Student: How does this starting nanobody sit on its target, the RNA 2',3'-cyclic phosphodiesterase from Shewanella?

Nanobody: QVQLQESGGGLVQAGGSLRLSCAASGNIGIIRTMGWYRQAPGKEREFVAGIKGSDTAQADSVKGRFTISRDNAKNTVYLQMNSLKPEDTAVYYCAATFRNTKTLYWGQGTQVTVSS

Target: MKKRLFLGFSPDTEQIQSLLRLQSALPGPCNPVPPTNLHMTLAFLGPLSQAQQQQLIQSLNQMDKPSFSVTLDKLCLWQKPRILCLTGAPSDAALKQMAIQTQLMAAHLGLHQSEYDYQPHITLCRKAYILPQHIKVPALTLKPTQLHLYHSHNPGDGVRYRILKSWPLDKA

Co-folded model of the target and the binder:
């Protein structure tokens, strides 16, 4: 059986509250991302067999995981997926390093690989059609302490993310 | 069909410089991601530097000393290696994936030897 997995980072408790307040201020109809699903994605991997999962975890155990800081302060509407995201200026070099390495790992295992340049973001809501113009957008500075491997599953009432494994980032 | 060829290795004194090239050939599409790895004797292969689109990265051990760049017209990626140290001695491999494949392709490797 294959599991849908992705790599990413969790906002802290205060940052989750800031994101919830931002979601509440959005004017149009859209599907807000639940607090338990809020994350900043590093790499979407798609479905992995158990053997692929074991190989990925071994590669991640060996990967350098430098600490980073990224500030997300801009709303963007991504038209193809119809999502409203909080995004930021070009990422810290350490974050770019991990994004490139995880793409090479995905290629080595025959997994999904993004066609786009890495853009740090947190998805706020789905089925979004309007970019709000008069909303105060917070500047959210993420300094995560762990990299997470997430399992994406749907128990029947919506997609849920569960952390399968975590790795500490190197101290600054 | 896809072939990656490294060049530019050799023997150099500590403090010196080398430029490695990785040329991709065959009936291939656009390079998606390319990386440089190295393997010293008795050690595991390790990431050195990578490039995807305009984004570049280097491992902490080579930051400030190595720079990766690409020439899309020649389908070639370069690793400029400055301030070389004896611990940089290794076989250097390029690896790439392309838009029309999911497979990671590897070059044959080029030896870099840094004498003290």
């Amino acid at each position: 059986m294959k599991k849908r997995l992705f790599l990413g980072f969790s906002p802290d408790t205060e940052q989750i509250q800031s994101l919830l307040r931002l979601q509440s201020a959005l004017p149009g109809p859209c599907n807000p991302v639940p607090p338990t699903n809020l994350h900043m994605t590093l790499a979407f991997l798609g479905p992995l067999s158990q053997a692929q999962q074991q190989q990925l975890i071994q590669s991640l155990n060996q990967m350098d995981k430098p600490s980073f800081s990224v500030t997300l302060d801009k709303l963007c509407l991504w038209q193809k997926p119809r999502i409203l995201c909080l995004t930021g200026a070009p990422s810290d070099a350490a974050l770019k390093q991990m994004a490139i390495q995880t793409q090479l790992m995905a290629a080595h295992l025959g997994l999904h690989q993004s066609e786009y340049d890495y853009q740090p973001h947190i998805t706020l809501c789905r089925k979004a059609y309007i970019l709000p113009q008069h909303i105060k957008v917070p500047a959210l500075t993420l300094k995560p302490t762990q990299l997470h491997l997430y399992h994406s599953h749907n128990p029947g009432d919506g997609v849920r993310y569960r952390i399968l494994k975590s790795w500490p980032l190197d101290k600054a | 069909q896809v072939q990656l060829q490294e060049s530019g290795g050799g023997l150099v004194q500590a403090g010196g410089s080398l430029r490695l090239s990785c040329a991709a050939s065959g009936n291939i599409g656009i390079i998606r991601t390319m990386g440089w790895y190295r393997q010293a004797p008795g050690k595991e292969r390790e990431f050195v530097a990578g490039i995807k689109g305009s984004d570049t990265a280097q491992a902490d051990s080579v930051k400030g000393r190595f720079t990766i760049s690409r020439d899309n017209a020649k389908n070639t990626v370069y690793l400029q290696m400055n301030s070389l140290k004896p611990e940089d001695t290794a076989v250097y491999y390029c690896a790439a994936t392309f838009r029309n494949t999911k497979t990671l392709y590897w070059g044959q490797g080029t030896q870099v030897t840094v004498s003290s």

Tutor: Numbering each chain sequentially, the binder's Thr33, Tyr37, Phe47, Ala57, Thr97 and Leu104 cover a target helix bearing Gln97, Gln101, Leu104, Ala107 and His108. Binder Arg32, Lys52 and Lys102 engage the following loop, while Asp55 pairs with target Lys96. These structures and all effects on binding are a model's presumably sensible guesses, not measurements.

Student: What happens on mutating arginine 32 to glycine, lysine 52 to glycine and glutamine 58 to tyrosine?

Tutor: Computed binding goes down sharply, with no reliable placement. The glycines remove Arg32's salt bridge to target Glu115 and Lys52's hydrogen bonds to target Gln103, Ser114 and Tyr116. That plausibly hurts, though Tyr58 may contribute.

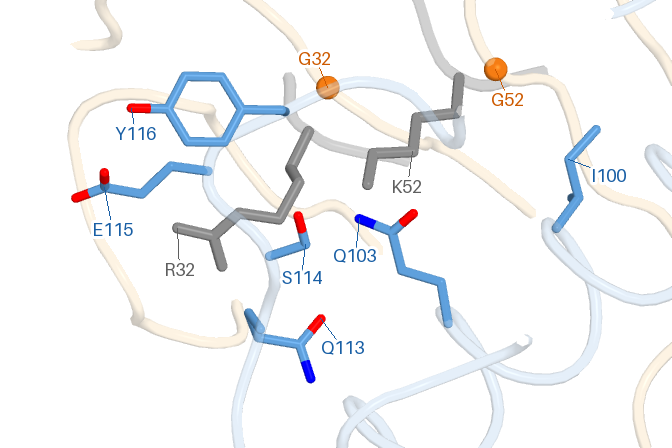
Positions 32 and 52 become glycine near target Gln113 to Tyr116, with old side chains gray, new ones orange and target residues blue. Only one of the repeated predictions is pictured each time, with dashes for its possible hydrogen bonds; the text counts only contacts that most of the models share.

Student: And arginine 32 to glycine alone?

Tutor: It is predicted to diminish binding. Glycine replaces neither the salt bridge nor the contact with target Gln113. The milder loss suggests that the other mutations added harm.

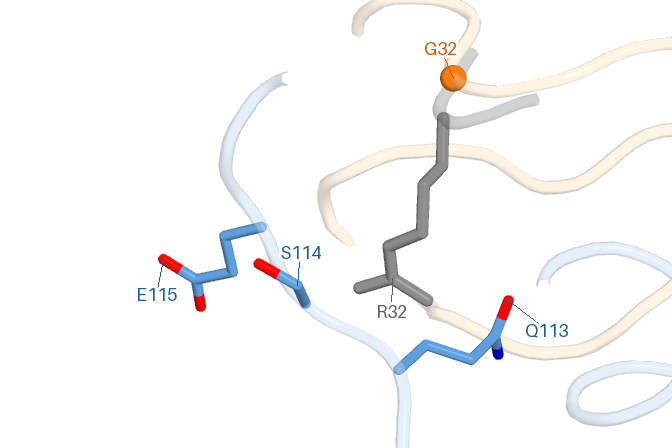
Arginine 32 to glycine, beside target Gln113 and Glu115.

Student: What about aspartate 55 to methionine?

Tutor: Computed binding is essentially unchanged, so the start remains the incumbent. Methionine gives up the salt bridge but lies against target Pro90, Lys96, Ile100 and Tyr118, perhaps compensating through nonpolar contact.

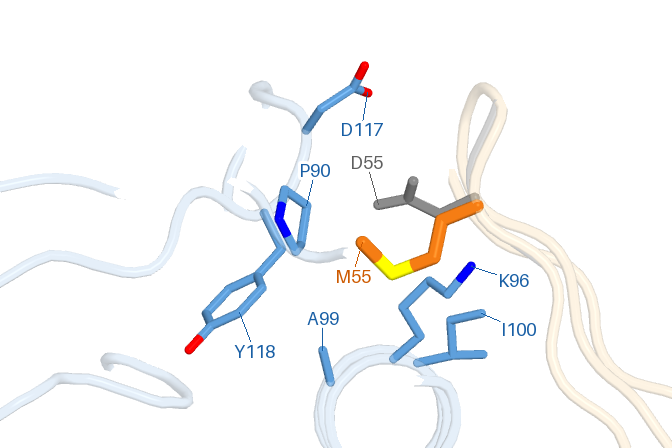
Aspartate 55 to methionine, among target Pro90, Lys96, Ile100 and Tyr118.

Student: How about isoleucine 30 to arginine, arginine 32 to lysine and asparagine 100 to glycine?

Tutor: This design is favored by the calculation and becomes the incumbent, carrying all three forward. Lys32 keeps the salt bridge to target Glu115, while positions 30 and 100 make no lasting contact before or after. The contacts don't explain the gain, and no single mutation can be credited.

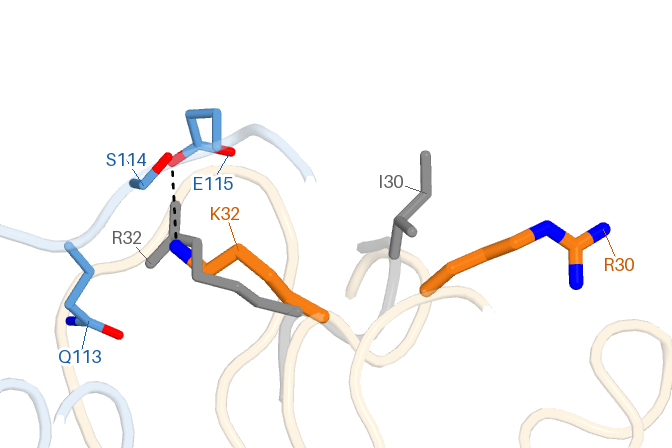
Arginine 32 to lysine and isoleucine 30 to arginine, with target Gln113 and Glu115.

Student: Glycine 50 to tryptophan, glycine 53 to tyrosine and threonine 56 to glutamate?

Tutor: Together they are predicted to destabilize the complex greatly, leaving its arrangement uncertain. The original residues only graze target Lys96, Ile100 and Asp117. Large rings may crowd the interface or distort the binder's CDR2 loop.

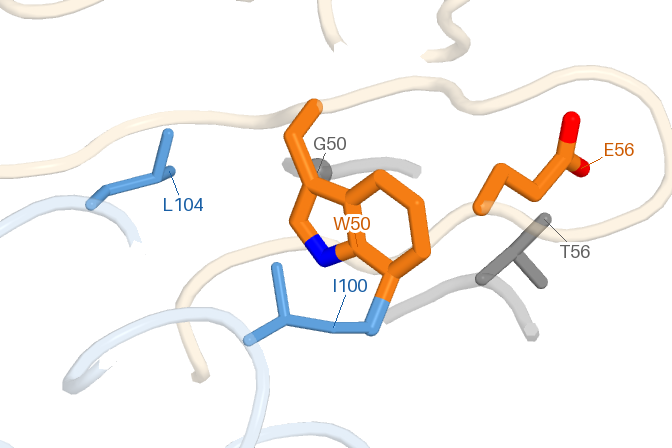
Glycine 50 to tryptophan and threonine 56 to glutamate, with target Ile100 and Leu104.

Student: What does lysine 102 to proline do?

Tutor: Computed binding goes down. The backbone hydrogen bond to target Gln113 survives, so the cause is unclear; lost charge or a constrained backbone could matter.

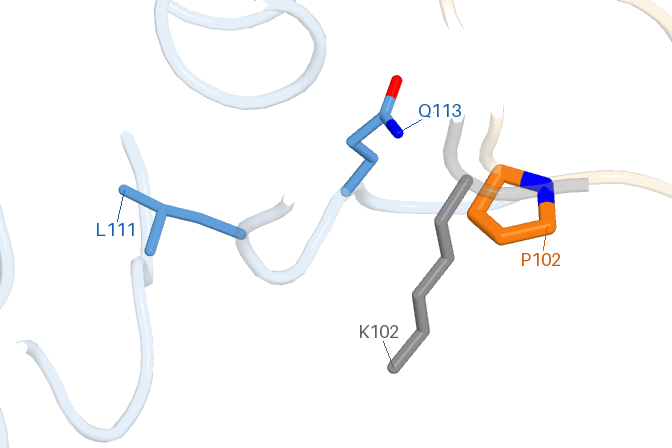
Lysine 102 to proline, near target Leu111 and Gln113.

Student: And glycine 35 to isoleucine, alanine 95 to leucine and leucine 104 to phenylalanine?

Tutor: The calculation strongly disfavors them and finds no convincing fit. Gly35 and Ala95 originally skim target Leu104, while the binder's own Leu104 rests against target Ala107 and His108. Enlarging all three may leave the helix too little room.

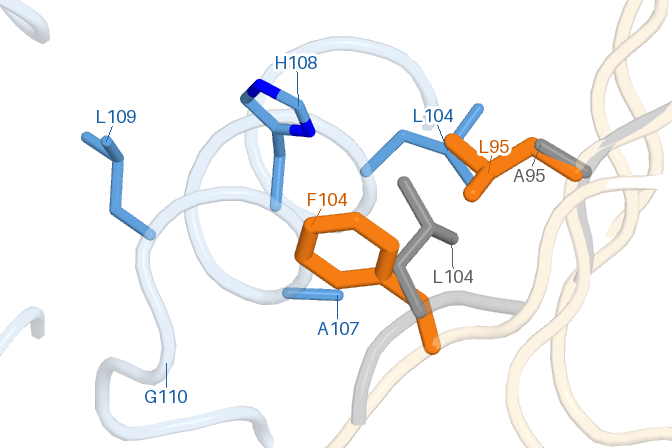
Leucine 104 to phenylalanine and alanine 95 to leucine, overlaid on the earlier pose by target Leu104, Ala107 and His108.

Student: How does threonine 33 to serine fare?

Tutor: It is predicted to diminish binding greatly. Threonine sits against target Leu104, whereas serine only brushes it and Gln103. Both have a hydroxyl, so threonine's methyl group probably supplies important hydrophobic contact.

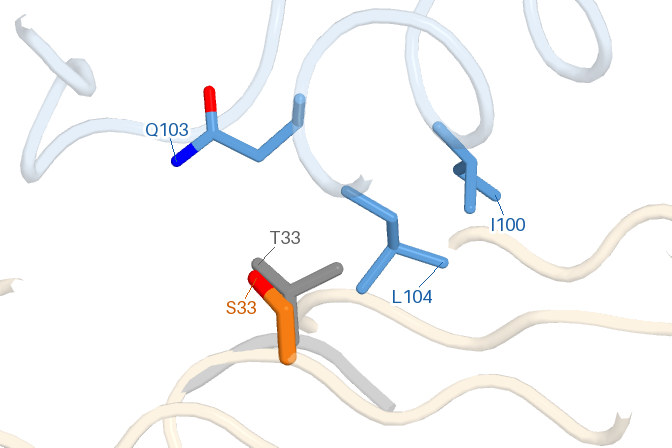
Threonine 33 to serine, facing target Gln103 and Leu104.

Student: Isoleucine 51 to aspartate?

Tutor: That is predicted to destabilize the complex. Either residue scarcely reaches target Ile100. Elsewhere, binder Trp106 gains a hydrogen bond to target His108, but binder Lys52 loses its bond to target Ser114. A charge in place of a hydrophobic residue may unsettle CDR2.

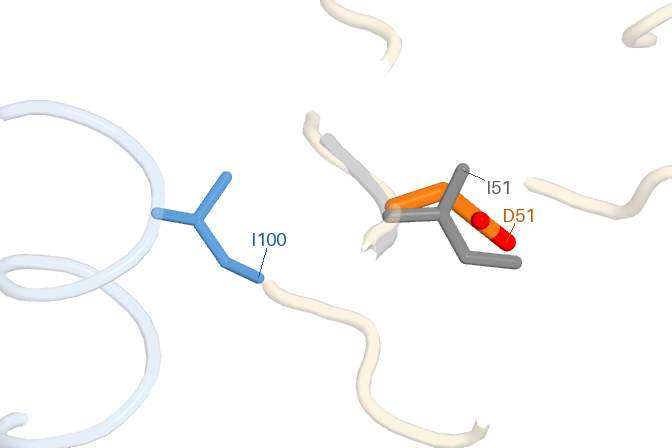
Isoleucine 51 to aspartate, near target Ile100.

Student: What about aspartate 55 to asparagine?

Tutor: Computed binding goes down steeply. Asparagine still meets target Lys96 but, being neutral, forms no salt bridge. Unlike methionine, it adds no nonpolar contacts that might compensate.

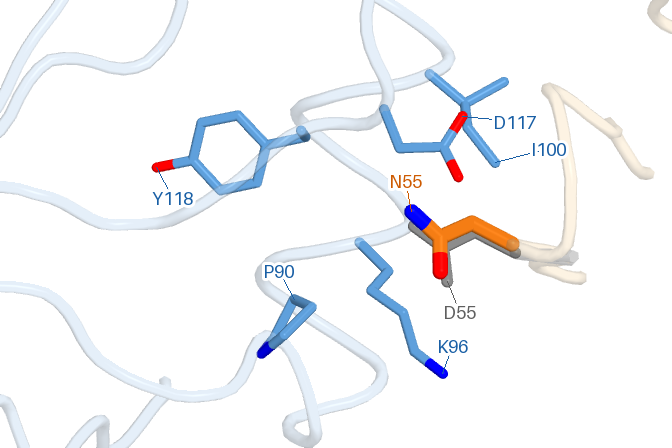
Aspartate 55 to asparagine, beside target Lys96.

Student: Suppose we combine glycine 35 to aspartate, alanine 57 to glutamine and threonine 97 to arginine?

Tutor: That design is heavily disfavored by the calculation and cannot be placed reliably. Ala57 originally contacts target Gln97, while Gly35 and Thr97 lie near target Leu104 and Ala107, respectively. Larger polar or charged groups probably suit this close approach poorly.

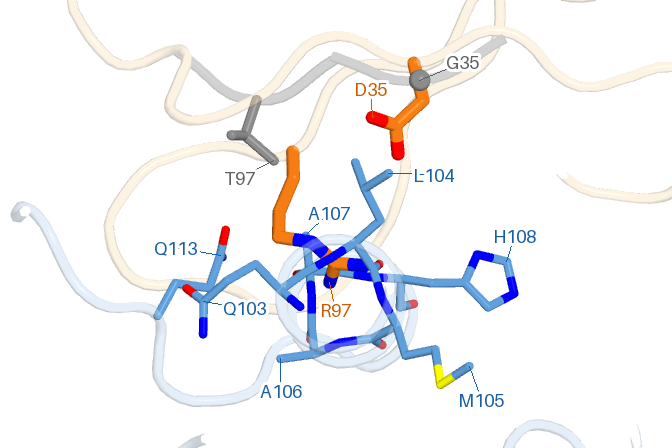
Threonine 97 to arginine and glycine 35 to aspartate, overlaid on the earlier pose by target Leu104, Ala107 and Gln113.

Student: And the binder's leucine 104 to isoleucine?

Tutor: It is predicted to destabilize the complex severely. Contact with target Ala107 and His108 persists, though binder Lys52 loses its hydrogen bond to target Ser114. Branching nearer the backbone might shift the fit, but the contacts hardly explain so large a loss.

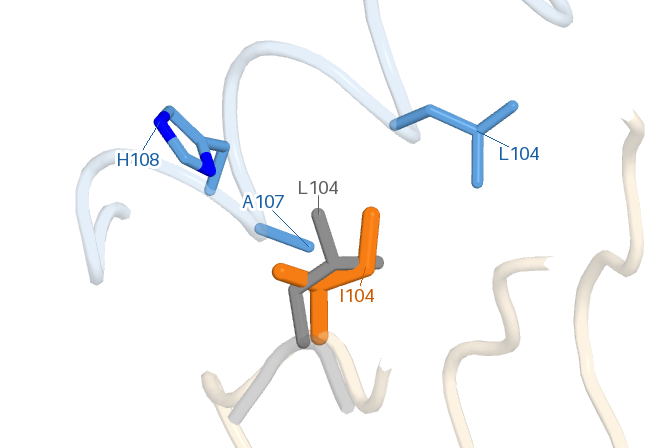
Leucine 104 to isoleucine, against target Ala107 and His108.

Student: What comes of aspartate 55 to phenylalanine?

Tutor: Computed binding goes far down. Phenylalanine loses the salt bridge and reaches target Pro90, Lys96, Ile100 and Tyr118, just as methionine does. A rigid ring may fit less comfortably than a flexible chain, although methionine's result comes from the starting design.

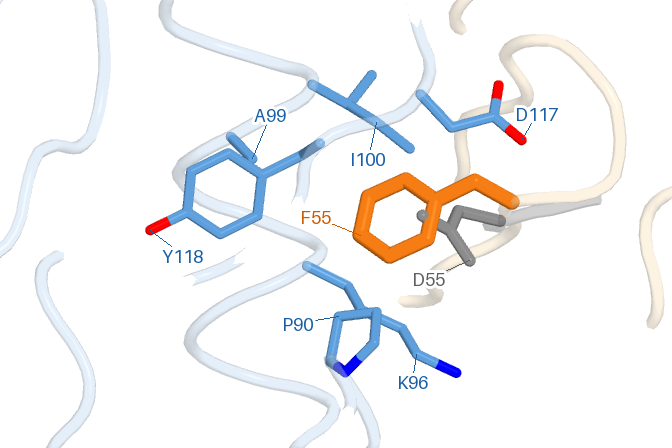
Aspartate 55 to phenylalanine, among target Pro90, Lys96, Ile100 and Tyr118.

Student: Glycine 35 to leucine, alanine 57 to serine and leucine 104 to phenylalanine?

Tutor: These are predicted to diminish binding drastically, and no dependable arrangement emerges. All enlarge residues facing the target helix, so crowding is plausible, but the blame cannot be divided.

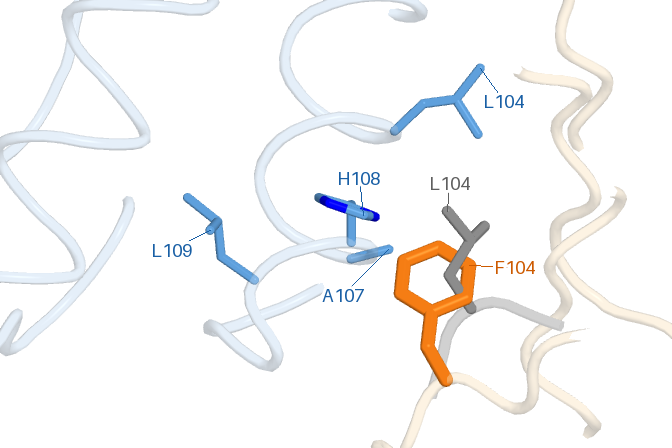
Leucine 104 to phenylalanine, with target Ala107 and His108.

Student: How about lysine 102 to leucine?

Tutor: The calculation disfavors it. Leucine keeps the backbone hydrogen bond to target Gln113 and even adds contact there. Since proline also loses ground, lysine's charge or polarity may be useful.

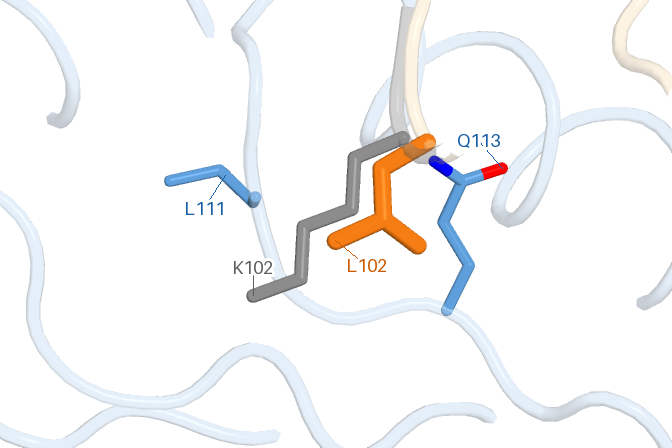
Lysine 102 to leucine, near target Leu111 and Gln113.

Student: And threonine 97 to alanine?

Tutor: This is predicted to boost binding and gives a new incumbent. Either residue only grazes target Ala107 and Gln113. However, binder Lys32 now rests against target Gln113 and hydrogen-bonds to it, and binder Phe47 reaches target Leu104. The smaller side chain may let the surfaces settle together.

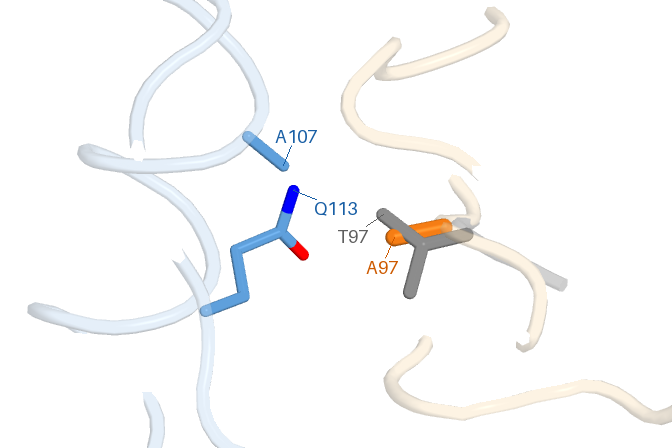
Threonine 97 to alanine, near target Ala107 and Gln113.

Student: Which design is best overall?

Tutor: The one combining Arg30, Lys32, Ala97 and Gly100, whose interface is confidently modelled and whose computed binding is far above the start's: QVQLQESGGGLVQAGGSLRLSCAASGNIGRIKTMGWYRQAPGKEREFVAGIKGSDTAQADSVKGRFTISRDNAKNTVYLQMNSLKPEDTAVYYCAAAFRGTKTLYWGQGTQVTVSS

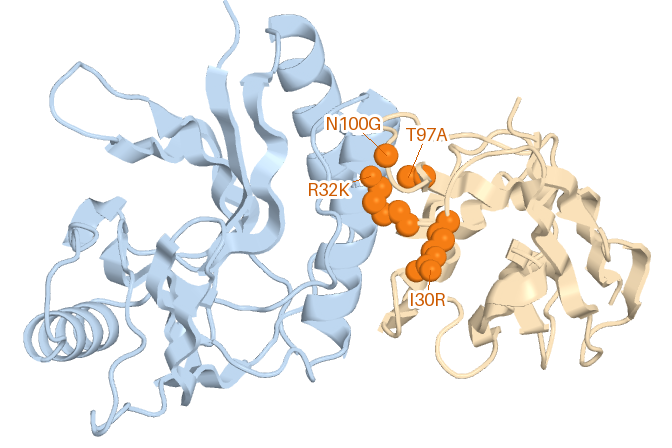
The final complex, with the target pale blue, the binder pale orange and mutated side chains as orange spheres.

Student: So what does this target want from a binder?

Tutor: The predictions favor a close hydrophobic fit along its helix: binder Thr33, Tyr37 and Phe47 around target Leu104, leucine at binder position 104 against target Ala107 and His108, and a small alanine at binder position 97.

They also favor polar anchors on either side. A positive residue at binder position 32 pairs with target Glu115, Lys52 bonds to target Ser114's backbone, and Lys102's backbone bonds to target Gln113. Asp55 pairs with target Lys96, with methionine the only tolerated substitute among those tried.

In the binder, the predictions argue against serine at 33, aspartate at 51, asparagine or phenylalanine at 55, proline or leucine at 102, and isoleucine at 104. Added bulk at 35, 50, 53, 57 and 95 also looks risky, though that evidence comes only from combined mutations.